The target was RNA polymerase subunit sigma-70.

Target sequence: MTEKTKDFTKTKKYKSIRQDLLDQLERNGTCGEHYTDLVHDYMDLWVEKKLLSEDIRVRGVTVTYNNGGGQSGVKKNDSIQEKIRVSQQMLNILNALGIKPAQEADDDDEL

Starting binder sequence: SEEELIREAAEARAAILAAMQALVDPDSTPEERELYREWKERIRELLRAGDWEGLREFAQEVAPQ

Predicted starting complex, target first:
């Protein structure tokens, strides 16, 4: 019996993001197999980020290996760090594509 | 030097903010959004205290190895 796992590559969001990237490349006049490969890599990372988010939903942001409630036995879920890394890679790809990422810098004045 | 420390603290702040963006994407869990708020408040406290070394340490804690 197959679990009904959402195939992220068939979602409207996946297709919309992919098409938006391709549209921006065409608008910027950047074409070629190299750029198509980068879009593919970005979409693969987007799917990976979805899977990491699912792991975080299931296990939470911290992993308790002693269950004592003490913080000395608690460690951040490794998927948080991987999600951060994947997110950075996705931004790096956008930069390589010549697409300026919409960075949210809210509260910078207070930070 | 103090100038170098302040520059490193600014870089640390930028690194923490970049990491924080992963915590508030549309797929982020409520727990991740709460962690975002905790990290934001921690940055605010460090900045108000002028704790540049604390900012560097925070960035080391949350950045990938």
């Amino acid at each position: 019996m197959t679990e009904k796992t959402k195939d992220f590559t068939k979602t409207k969001k996946y297709k919309s993001i992919r098409q938006d990237l391709l549209d921006q490349l065409e608008r910027n006049g950047t074409c070629g197999e190299h750029y198509t490969d980068l879009v593919h890599d970005y979409m693969d990372l987007w799917v990976e980020k979805k899977l990491l988010s699912e792991d975080i939903r299931v296990r939470g942001v911290t992993v308790t290996y002693n269950n004592g409630g003490g913080q000395s036995g608690v460690k951040k879920n490794d998927s948080i760090q991987e999600k951060i890394r994947v997110s950075q890679q996705m931004l790096n790809i956008l930069n390589a594509l010549g697409i300026k990422p919409a960075q949210e810098a809210d509260d910078d004045d207070e930070l | 030097s103090e100038e170098e420390l302040i520059r490193e603290a600014a870089e640390a702040r930028a690194a923490i903010l970049a990491a924080m963006q992963a915590l508030v994407d549309p797929d982020s869990t409520p727990e991740e959004r709460e962690l975002y708020r905790e990290w934001k408040e921690r940055i605010r406290e460090l900045l108000r205290a002028g704790d540049w070394e604390g900012l560097r340490e925070f960035a080391q804690e949350v950045a990938p190895q």

All structures and binding changes described here were predicted by computation, and none was measured.

## Mutant 1

Carrying D27S and E31H, the binder was greatly impaired in predicted binding relative to the starting design. Binder loop residue D27 had formed a salt bridge with target K50, and E31 in helix 2 had rested against target V61. The mutant could not be placed reliably. Losing the charge pair may have mattered, but neither substitution was tested alone.

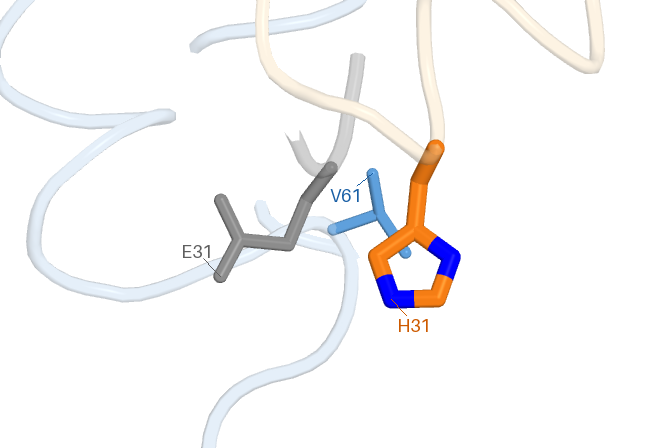
E31H beside target V61, with the old side chain in gray, the new one in orange and the target's residues in blue. Here and below, any dashes link polar atoms that lie close in one sampled model; only those that persist from model to model count as bonds in the text.

## Mutant 2

For T29N with P64M, predicted affinity was far lower than for the running best. Both positions lay in binder loops, T29 against target R57 and P64 against target I84 and R85. No dependable complex emerged to show which substitution did the damage.

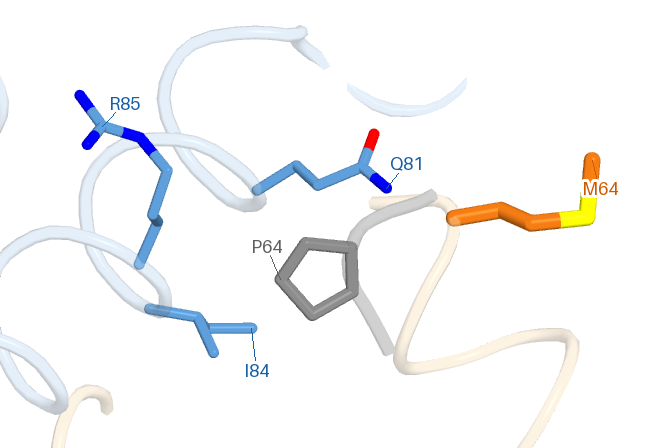
P64M laid onto the earlier design's pose, near target Q81, I84 and R85.

## Mutant 3

In modelled binding, L17Q, L23Q and E31L were a large step backward. In binder helix 1, L17 had leaned on target L111 and L23 had grazed target I80, while E31 met target V61. The mutant found no clear placement, possibly because nonpolar leucines had become polar.

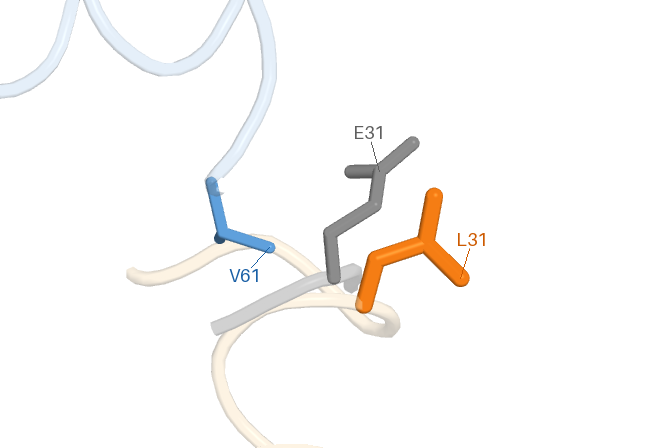
E31L overlaid on the earlier design's pose, next to target V61.

## Mutant 4

The R13F and I43Y mutant was predicted to bind much more weakly than the running best. Binder R13 in helix 1 had hydrogen-bonded to the backbone of target D108 and L111, and I43 in helix 2 had touched L111. Phenylalanine's side chain cannot donate such bonds, which may explain why no convincing complex formed.

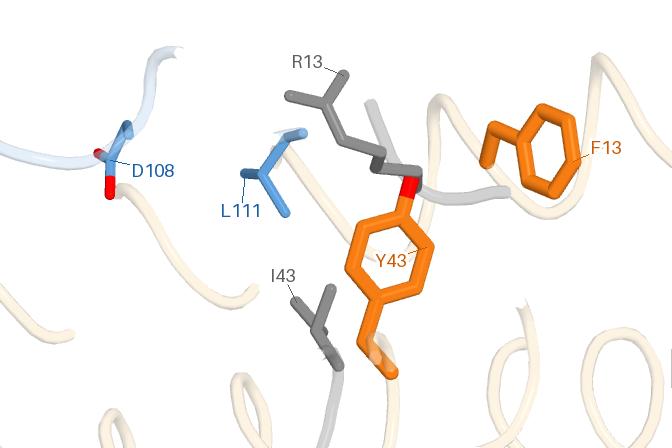
R13F and I43Y with target D108 and L111.

## Mutant 5

Bearing E32K and P64Q, the binder was expected to hold the target far less strongly, and its position became uncertain. Binder E32 in helix 2 had lain against target I56 and paired with K83, which a lysine would probably repel. The proline that met target I84 and R85 was also gone.

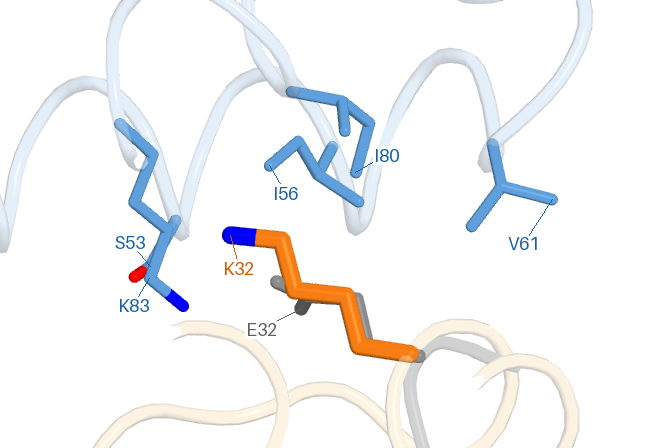
E32K laid onto the earlier design's pose, among target S53, I56, V61, I80 and K83.

## Mutant 6

Carrying S28N and R44E, the binder was severely impaired in computed binding, with no trustworthy pose. Binder loop residue S28 had hydrogen-bonded to target K83, and R44 in helix 2 had formed salt bridges with target D107 and E110. Glutamate was plausibly repelled by that acidic tail of the target.

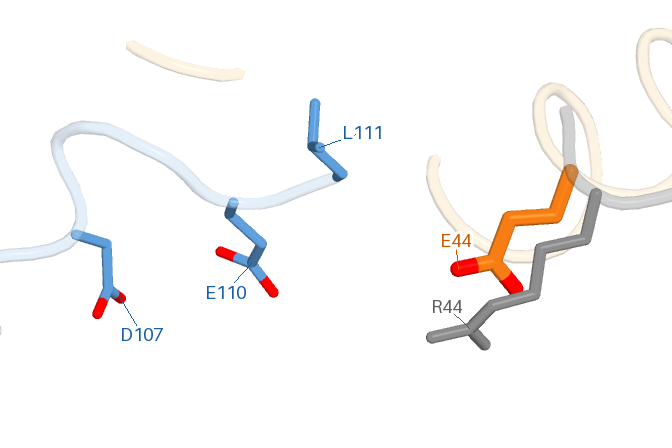
R44E with target D107, E110 and L111.

## Mutant 7

For L17K with W52H, predicted affinity was higher, and both substitutions were carried forward. Binder K17 kept leucine's contact with target L111 and added a hydrogen bond to its backbone, as lysine's nonpolar stem and charged tip allow. Position 52 in helix 3 made no lasting target contact either way, though an indirect contribution remained possible. Elsewhere, binder A22 stopped packing against target K83, and R44 lost its salt bridge to target E110.

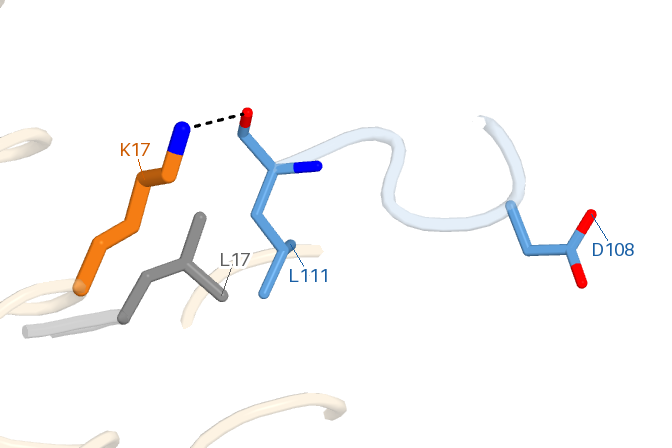
L17K with target D108 and L111.

## Mutant 8

In predicted binding, R44W and A63L were a step backward from the running best. Binder R44 by now only brushed target L111, whereas W44 lay against both E110 and L111. Loop position 63 still just grazed target Q81. The added packing may have been outweighed by rearrangements elsewhere, including the loss of the salt bridge from binder D25 to target K49.

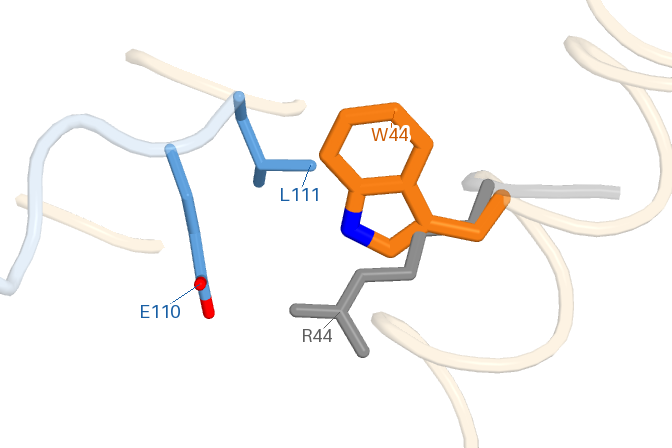
R44W with target E110 and L111.

## Mutant 9

The K17R and W39E mutant was computed to bind far more weakly and had no well-defined pose. Binder K17 had engaged target L111, and W39 in helix 2 had covered target I84. Arginine preserved the charge, so placing glutamate against a nonpolar surface was the likelier, though unproven, cause.

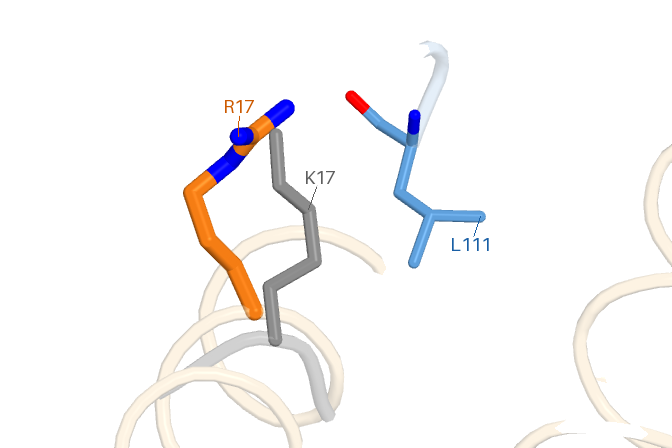
K17R overlaid on the earlier design's pose, beside target L111.

## Mutant 10

Bearing R44K, L47I and A63V, the binder was predicted to bind more strongly and became the running best. Where binder R44 had skimmed target L111, K44 formed salt bridges with D108 and E110. I47 in helix 2 came within light contact of target E110 and L111, and V63 brushed target Q88 as well as Q81. Binder K17 and Q21 also engaged target E104, while E61 lost its bonds to target K76 and Q81. Better pairing with the acidic tail was a plausible reason, but no single substitution could be credited.

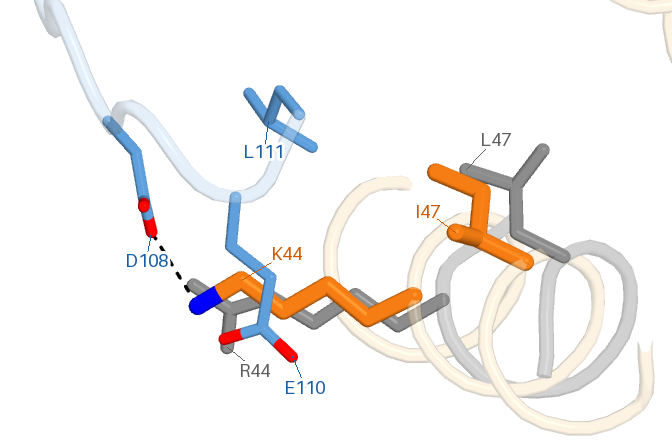
R44K and L47I with target D108, E110 and L111.

## Mutant 11

Carrying A19F and E32K, the binder was greatly impaired in modelled binding and lacked a reliable placement. Binder A19 in helix 1 had lightly touched target I84 and Q88, where phenylalanine may not have fitted. E32K again reversed the charge that had paired with target K83.

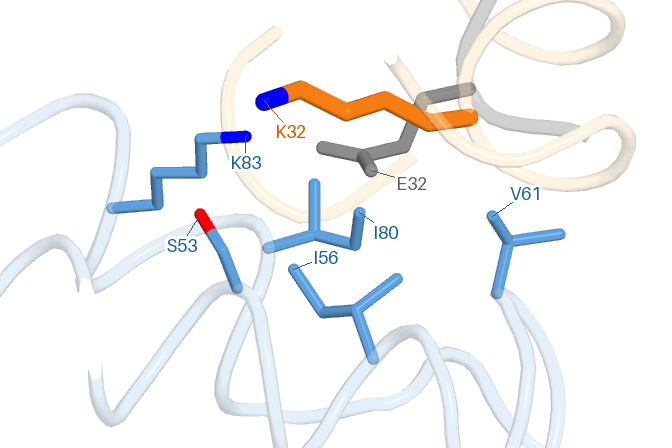
E32K laid onto the earlier design's pose, with target S53, I56, V61, I80 and K83.

## Mutant 12

For L23E, V24I and K44T together, computed affinity was far lower. In helix 1, binder position 23 lost target I80, and position 24 exchanged packing on target A105 for a glancing contact with Q103. T44 gave up the salt bridges to target D108 and E110. The binder shifted and its R13 lost the target backbone, suggesting a broadly loosened hold on the tail.

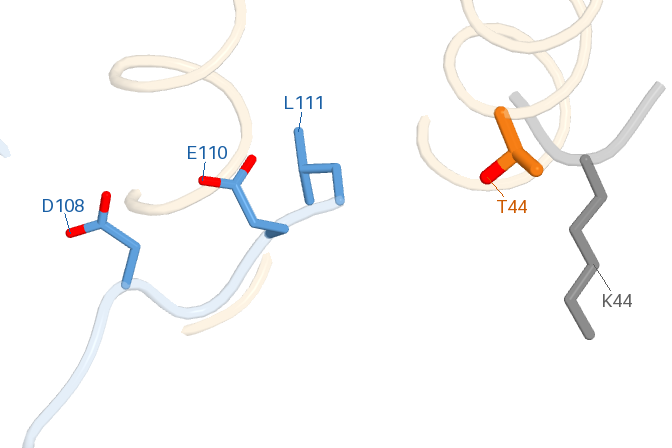
K44T with target D108, E110 and L111.

## Mutant 13

In predicted binding, R13Y, D27W and P64N were a major step backward. Binder R13 had bonded to the backbone of target E110 and L111, D27 had paired with target K50, and P64 had met target I84 and R85. With no credible complex, their effects could not be separated.

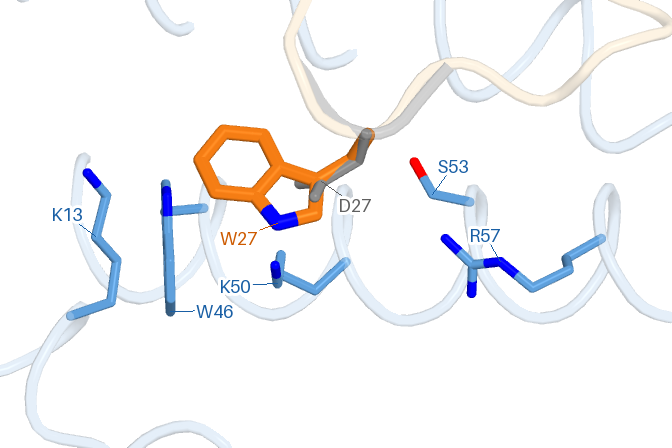
D27W overlaid on the earlier design's pose, near target K13, W46, K50, S53 and R57.

## Mutant 14

The R13I, K44Y and P64F mutant was expected to bind much more weakly, and its pose was unresolved. Binder R13 and K44 had both held the acidic tail, so removing their charges probably hurt. Phenylalanine may also have fitted target I84 and R85 less well than proline.

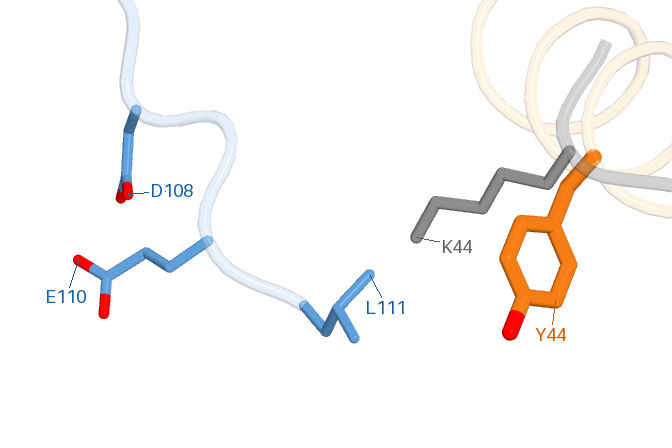
K44Y with target D108, E110 and L111.

## Mutant 15

Bearing A22V, E32R and V63Q, the binder was modelled as binding far less strongly, without a settled position. Binder A22 in helix 1 had sat against target K83 and I84, perhaps leaving little room for valine, while V63 had only skimmed the target. Like lysine before it, R32 replaced the acidic partner of target K83 with a positive charge.

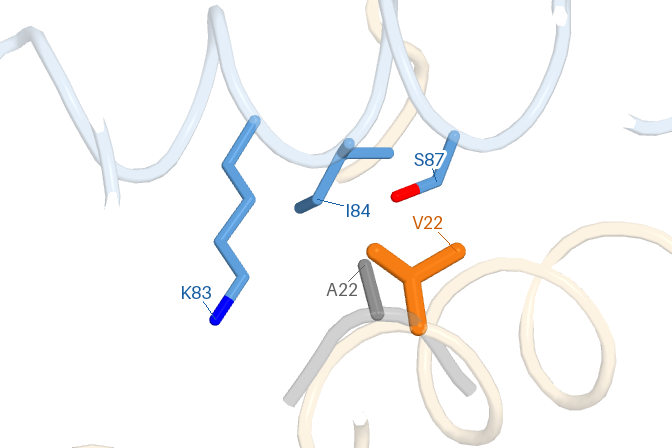
A22V laid onto the earlier design's pose, with target K83, I84 and S87.

## Mutant 16

Carrying V24L and T29P, the binder was improved in predicted binding, and both substitutions were kept. Binder position 24 moved its contact from target A105 to E104, while P29 rested on target R57 as threonine had. Binder Q21 changed its grip to target Q103 and the E104 backbone, and E32 gained packing against target K83, although K17 lost its salt bridge to target E104. Leucine's longer reach or a loop stiffened by proline could have been responsible.

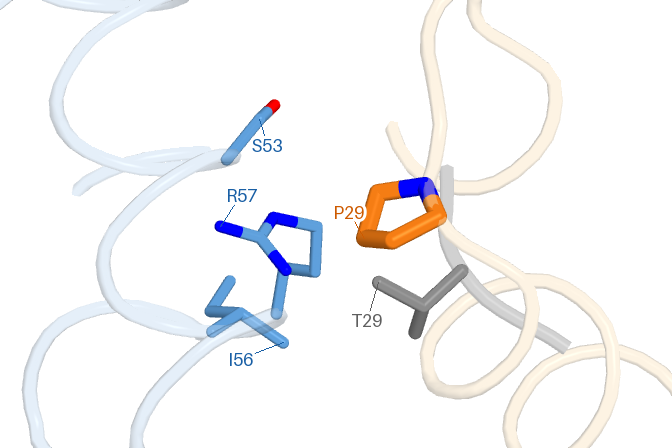
T29P with target S53, I56 and R57.

## Mutant 17

For L24A, D27N and Y36R, predicted affinity was lower than for the running best. Binder A24 no longer reached target E104, and N27 traded the salt bridge with target K50 for a backbone hydrogen bond to R57. In helix 2, R36 lost tyrosine's hydrogen bond and packing with target D106, suggesting that positive charge alone did not secure contact with the tail.

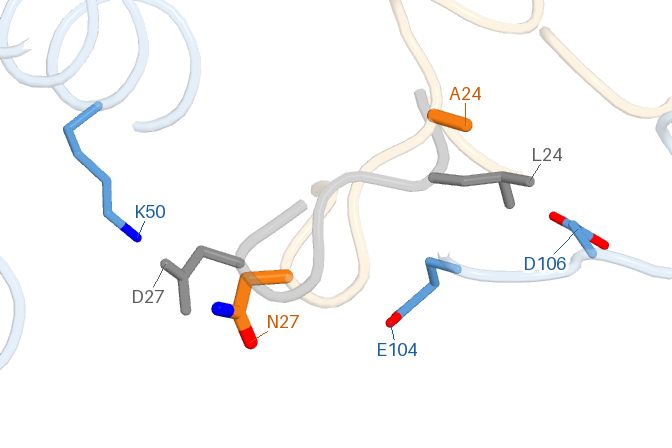
D27N and L24A with target K50, E104 and D106.

## Mutant 18

In computed binding, R13K and R48Y were a large step backward. Binder K13 merely grazed target L111, without arginine's hydrogen bonds to the E110 and L111 backbone. Y48 in helix 2 lost the salt bridge and packing that R48 had made with target E110. Arginine's broad hydrogen-bonding head may have mattered at either position.

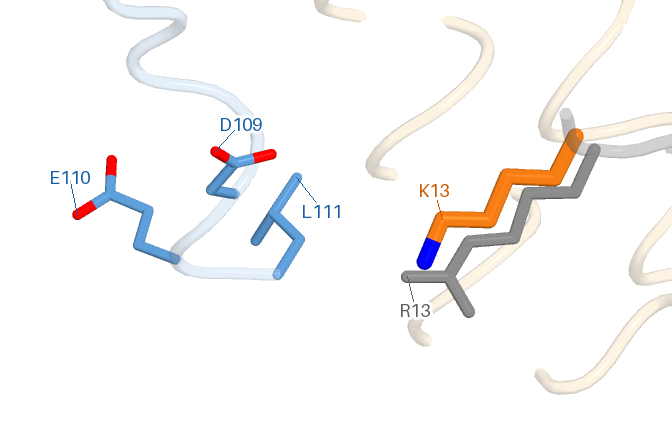
R13K with target D109, E110 and L111.

## Mutant 19

The K17L, P29T and K44R mutant, which restored starting residues, was predicted to bind more weakly than the running best. Binder L17 packed more fully against target L111, T29 kept target R57, and R44 paired with target E110 as well as D108. Binder R48 stopped packing against target E110, but the contacts did not clearly explain the decline.

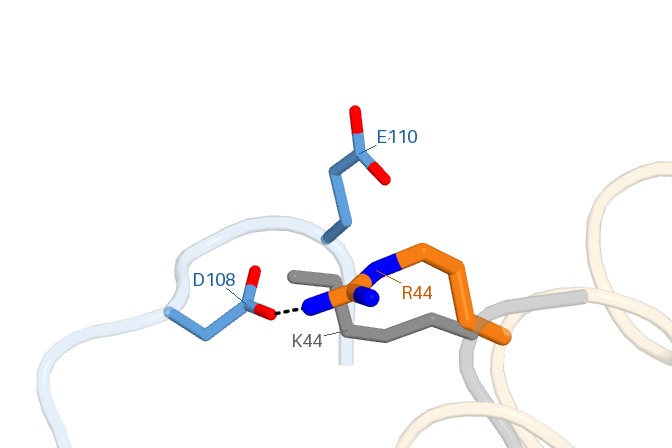
K44R with target D108 and E110.

## The best design

Mutant 16 was the best overall and was predicted to bind far better than the start, with a confidently modelled interface. It carried L17K, V24L, T29P, R44K, L47I, W52H and A63V.

Final binder sequence: SEEELIREAAEARAAIKAAMQALLDPDSPPEERELYREWKERIKELIRAGDHEGLREFAQEVVPQ

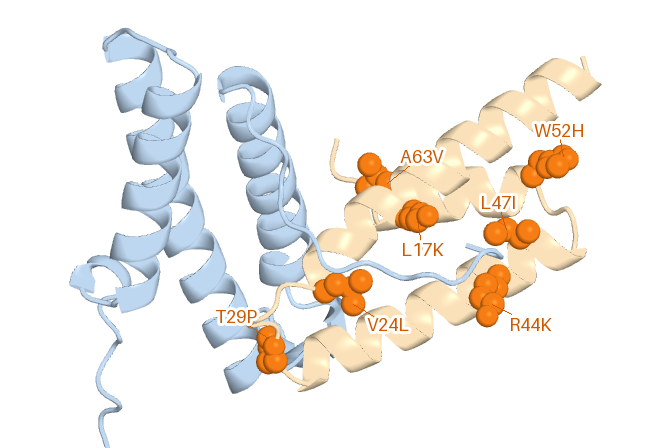
The whole final complex, with the target in pale blue, the binder in pale orange and side chains that differ from the start as orange spheres.

## What the target wants

The predictions favored acidic and polar residues facing the target's basic helices. Binder D25 paired with target K49 and K83, D27 with target K50, and E32 with target K83, which also hydrogen-bonded to binder S28. Nearby they favored nonpolar packing: small A19 and A22 on target I84, L35 on target V61 and I80, W39 on target I80 and I84, and prolines at 29 and 64 against target R57 and R85, respectively.

Toward the acidic tail, they favored well-placed basic side chains. Binder R13 held the backbone of target E110 and L111, while binder R33, K40, K44 and R48 paired with acids from target E104 to E110. Binder Q21, L24 and Y36 added packing or hydrogen bonds along target Q103 to D106.

The predictions disfavored mutants with a positive charge at binder position 32, an acid at 23 or 39, a neutral or acidic residue at 44, larger residues at 19 or 22, or any tested replacement of R13, D27 or P64. Because substitutions always came in combination, the best-supported preferences were those that recurred: keep R13, D27, E32 and P64, and keep position 44 positive.